Client: The target is a DUF4393 domain-containing protein from Clostridium, possibly just one domain of it: MCNGIDQLAGAVGKFLEVVPDLYDDTLKPAAKESGKALSRIPRIINAALAPLDIWILNKEYNIEETKKLLAKKLENVEPEKIVPPEPYVAVPALQAISYSMNSEELRNMYANLLANSMNSDLKDSVHPSFVEIIKQLSPFDATLLNLLSTNKDLSFPIIKIRYTLSESNSEGVDYKKHIVDPSLGITLDNTDKYAISIDNLIRLHLIEVSYEKRLVDTSKYANIETSNIVQIIKSSVKSPHYTYFKIMQGLLNISPLGNSFIENCVV

My starting nanobody is: EVQLVESGGGLVQPGGSLRLSCVGSGRTFDNYLVGWYRQAPGQEPEFLARILLTILTQYADSVKGRFTISRDLAKSTVYLQMDYLKPEDTAVYYCNAENGRLGINAWGQGTQVTVSS

Consultant: Every structure and binding effect here is a model's prediction, not an experimental finding.

Client: Numbering each chain sequentially, is it gain, loss or no change from L53F in CDR2 with G100S in CDR3?

Consultant: A predicted loss, so the starting design remains the parent. Neither has a reliable pose, so contacts cannot explain the difference.

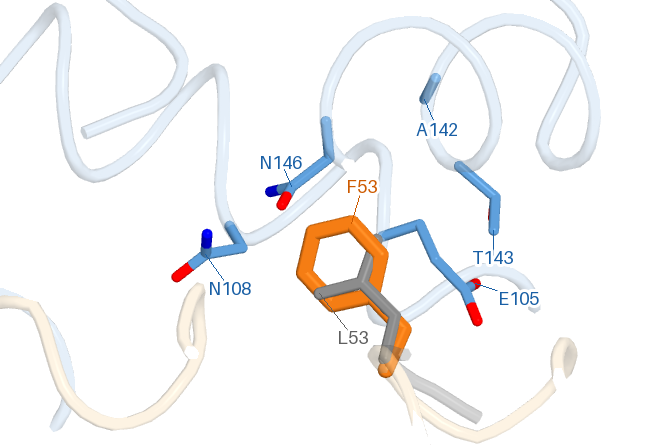
L53F beside target Glu105, Thr143 and Asn146, with the old side chain gray, the new one orange and target residues blue. These views use one predicted model apiece and draw its polar contacts as dashes; some don't hold up in repeat predictions, and the text doesn't count them.

Client: Do T28Y in CDR1 and L52Q in CDR2 impair binding?

Consultant: No, predicted binding improves greatly, and this becomes the parent. A defined pose appears, with binder Tyr28 against target Val267. Binder Gln52 rests on the target's helical Thr143, Asn146 and Leu147 and hydrogen-bonds to Asn146. Either edit, or both, could be responsible.

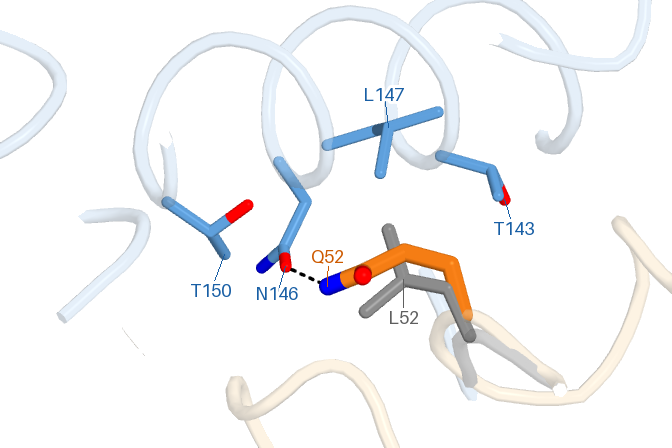
L52Q with target Thr143, Asn146, Leu147 and Thr150.

Client: Would I55K in CDR2 with R101I in CDR3 strengthen the grip?

Consultant: No, the modelled grip weakens sharply and the pose becomes uncertain. In the parent, Ile55 lies against target Glu105, Pro139 and Phe140, while Arg101 touches target Ser149 and hydrogen-bonds to Asn259 and, backbone to backbone, Thr150. Putting charge on a partly oily patch and removing a hydrogen-bond donor could each hurt.

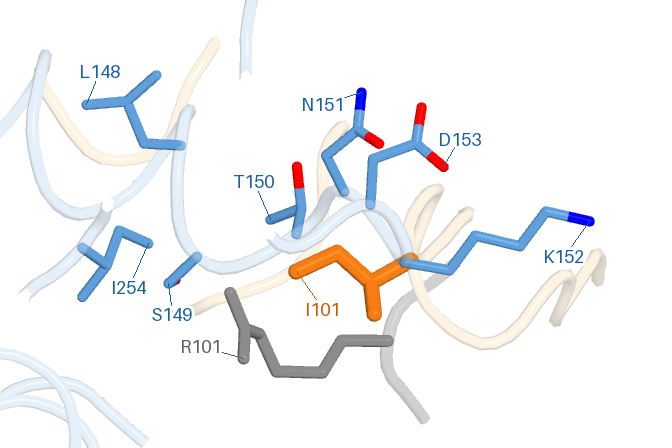
R101I laid onto the parent's pose, near target Ser149, Thr150 and Asn151.

Client: How does T54S in CDR2 stack up against the parent?

Consultant: Far behind in predicted binding. Thr54 nestles against target Glu104 and Glu105, hydrogen-bonding to Glu105 through both backbone and side chain. Serine keeps only the side-chain bond, and new contacts from binder Leu56 and Ala74 don't compensate. Threonine's methyl group probably helps seat the loop.

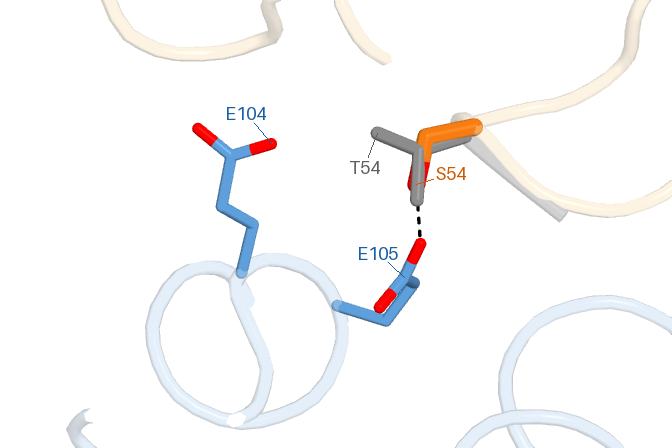
T54S with target Glu104 and Glu105.

Client: Gain, loss or no change from R27F in CDR1 with I55L?

Consultant: A large predicted loss. Arg27's hydrogen bond to target Asn116 goes, and phenylalanine only grazes target Lys73 and Asn76. Leu55 keeps target Glu105 and Pro139 but misses Phe140. Both positions give something up, so neither can be singled out.

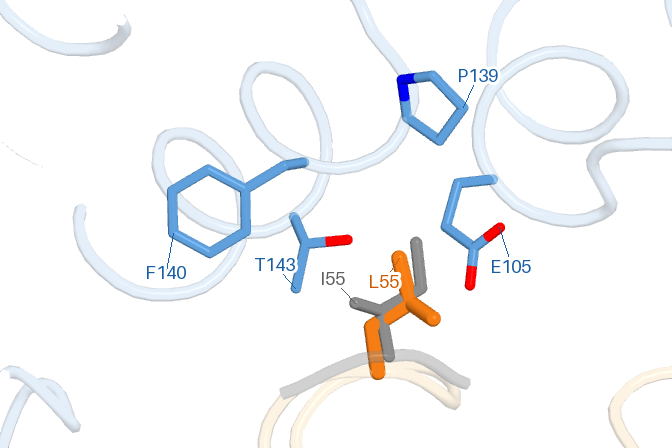
I55L with target Glu105, Pro139, Phe140 and Thr143.

Client: Does L53D impair binding?

Consultant: Yes, severely, the model predicts. Leu53 fits against target Glu105, Thr143 and Asn146. Aspartate hydrogen-bonds to the latter two but brings negative charge close to Glu105. Binder Gln52 and Arg101 also lose hydrogen bonds, and Thr54 its packing on Glu105. Repulsion and the missing nonpolar bulk likely outweigh the new bonds.

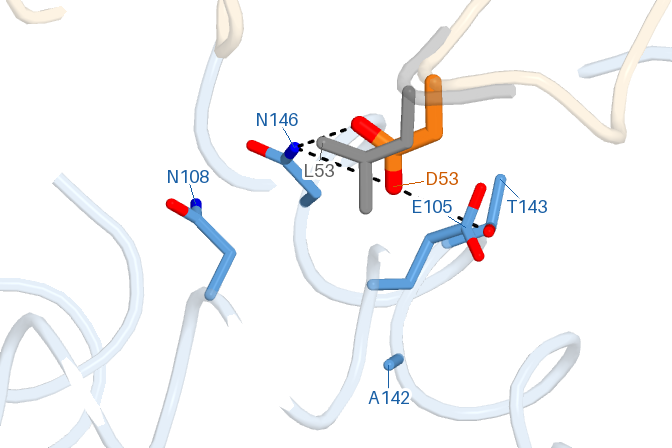
L53D with target Glu105, Thr143 and Asn146.

Client: Would L53I strengthen the grip?

Consultant: No, the expected grip is far weaker, and no dependable pose remains. Isoleucine is as oily as leucine but branches nearer the backbone, which suggests that the site formed by target Glu105, Thr143 and Asn146 needs leucine's shape too.

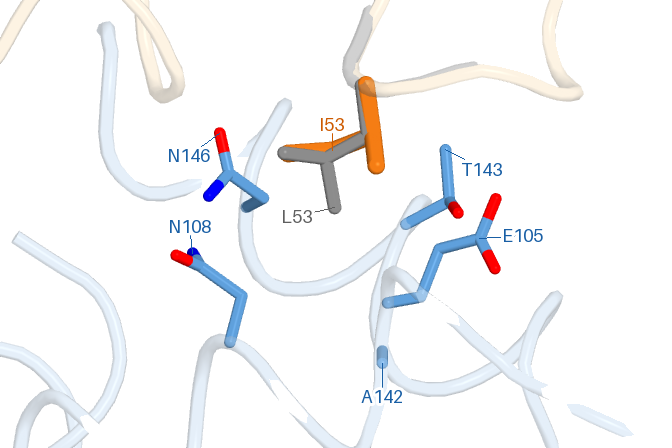
L53I with target Glu105, Thr143 and Asn146.

Client: How does Y32L in CDR1 compare with the parent?

Consultant: It is ahead in predicted binding and becomes the parent. Neither side chain touches the target consistently, so the effect is probably indirect, through loop shape. Binder Arg27 trades its bond to target Asn116 for packing on Lys73 and hydrogen bonds to Glu75 and the Val267 backbone. Binder Leu73 loses a backbone bond to target Lys72.

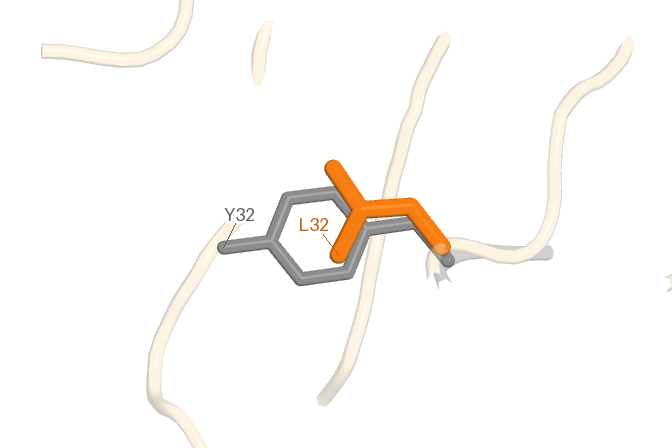
Y32L, with no target residue near enough to draw.

Client: Gain, loss or no change from R101T?

Consultant: A large computed loss, with the pose left unresolved. In this parent, Arg101 hydrogen-bonds to target Asn259 and leans on Ile262. Threonine is presumably too short to do either.

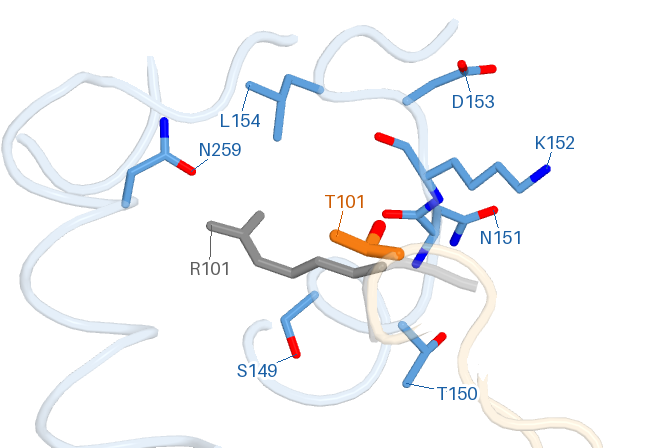
R101T laid onto the parent's pose, near target Ser149, Thr150 and Asn259.

Client: Does L33M in CDR1 impair binding?

Consultant: Yes, predicted binding suffers. Leu33 sits against target Leu147, which methionine only brushes, and binder Gln58 loses its packing on target Ser183. Branched leucine seems to fit this nonpolar contact better than a slender, flexible chain.

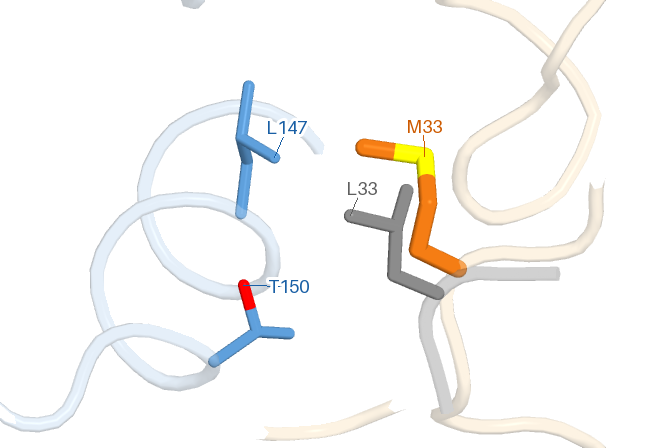
L33M with target Leu147 and Thr150.

Client: Would G26W in CDR1 with Q58T in CDR2 strengthen the grip?

Consultant: No, the modelled grip is much weaker. Tryptophan, like glycine, merely skims target Lys72 and Glu75. Gln58 hydrogen-bonds to the target backbone at Pro182 and Ser183 and rests on Ser183 and Gly185, whereas threonine scarcely reaches Gly185. Binder Arg27 also loses its bond to target Val267. Shortening residue 58 is a plausible cause, but the tryptophan may contribute.

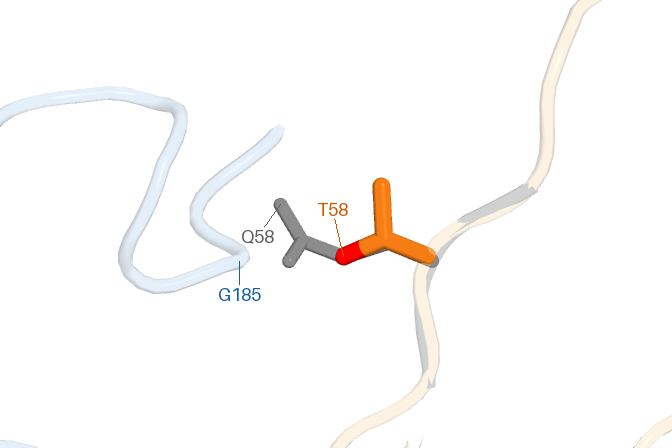
Q58T beside target Gly185, with the old binder laid onto the new pose.

Client: How does R101K stack up against the parent?

Consultant: Behind it, by prediction. Lysine makes a backbone-to-backbone bond with target Thr150 but lacks arginine's contacts with Asn259 and Ile262. Binder Arg27 and Gln58 also lose contacts. Positive charge alone appears insufficient without arginine's reach and broad hydrogen-bonding tip.

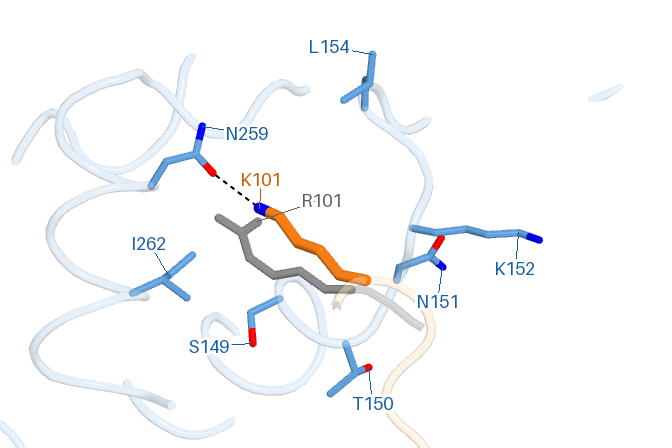
R101K with target Thr150, Asn259 and Ile262.

Client: Gain, loss or no change from N31L in CDR1 with N99S in CDR3?

Consultant: A large predicted loss, with no trustworthy pose. Asn31 hydrogen-bonds to target Asn108, Asn146 and the Val266 backbone, which leucine's side chain cannot do. Asn99 rests on target Thr150, and serine offers less surface. The two effects can't be separated.

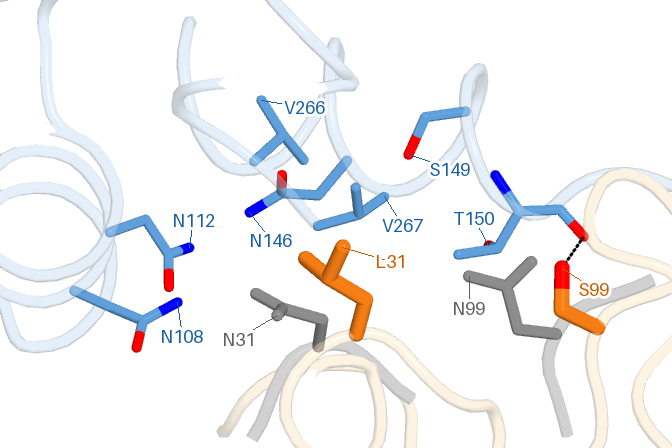
N31L and N99S with target Asn108, Asn146, Thr150 and Val266.

Client: Does Q52T impair binding?

Consultant: No, predicted binding improves, and the edit is kept. Threonine still lies against target Thr143, Asn146 and Leu147, without glutamine's hydrogen bond. Binder Asn31 now bonds to Asn146 through its backbone instead of its side chain, while binder Arg27 loses its bond to target Val267 and Leu56 leaves target Phe140. A compact residue may let the loops settle better, though the contacts don't clearly explain the gain.

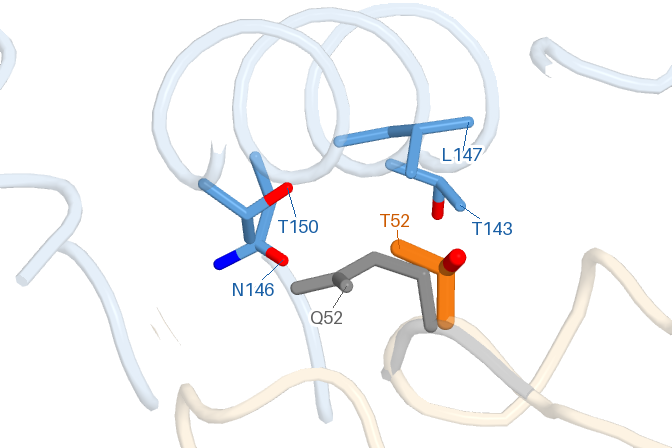
Q52T with target Thr143, Asn146, Leu147 and Thr150.

Client: Which design is best overall?

Consultant: That last variant, carrying T28Y, Y32L and L52T relative to the start. It has a confident modelled interface and far better predicted binding: EVQLVESGGGLVQPGGSLRLSCVGSGRYFDNLLVGWYRQAPGQEPEFLARITLTILTQYADSVKGRFTISRDLAKSTVYLQMDYLKPEDTAVYYCNAENGRLGINAWGQGTQVTVSS

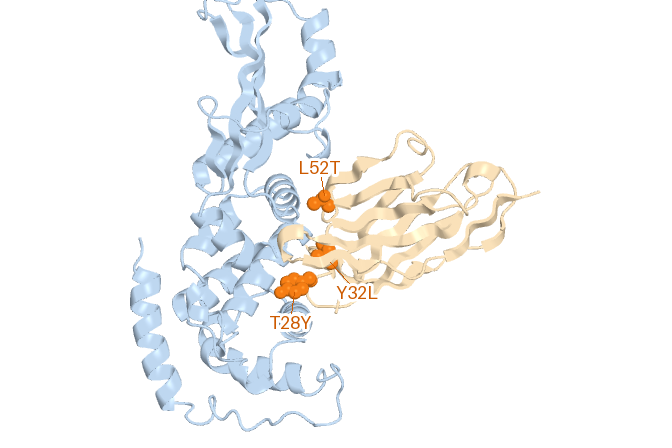
The final complex, with the target pale blue, the binder pale orange and side chains that differ from the start as orange spheres.

Client: What does this target want from a binder?

Consultant: The predictions favor a closely fitted CDR2: compact Thr52 and nonpolar Leu53 against the target helix bearing Thr143 and Asn146, and Thr54 bonding to target Glu105. Binder Leu33 should cover target Leu147, and Arg101 should reach target Asn259 and Ile262. At binder position 32, leucine is preferred to tyrosine.

Support is less direct for residues edited only in pairs: aromatic Tyr28 on target Val267, Ile55 on target Pro139 and Phe140, and polar Arg27, Asn31, Gln58 and Asn99.

The predictions argue against negative charge near target Glu105, shortening binder residue 101, and assuming similar side chains are interchangeable: L53I, T54S, L33M and R101K all lose ground.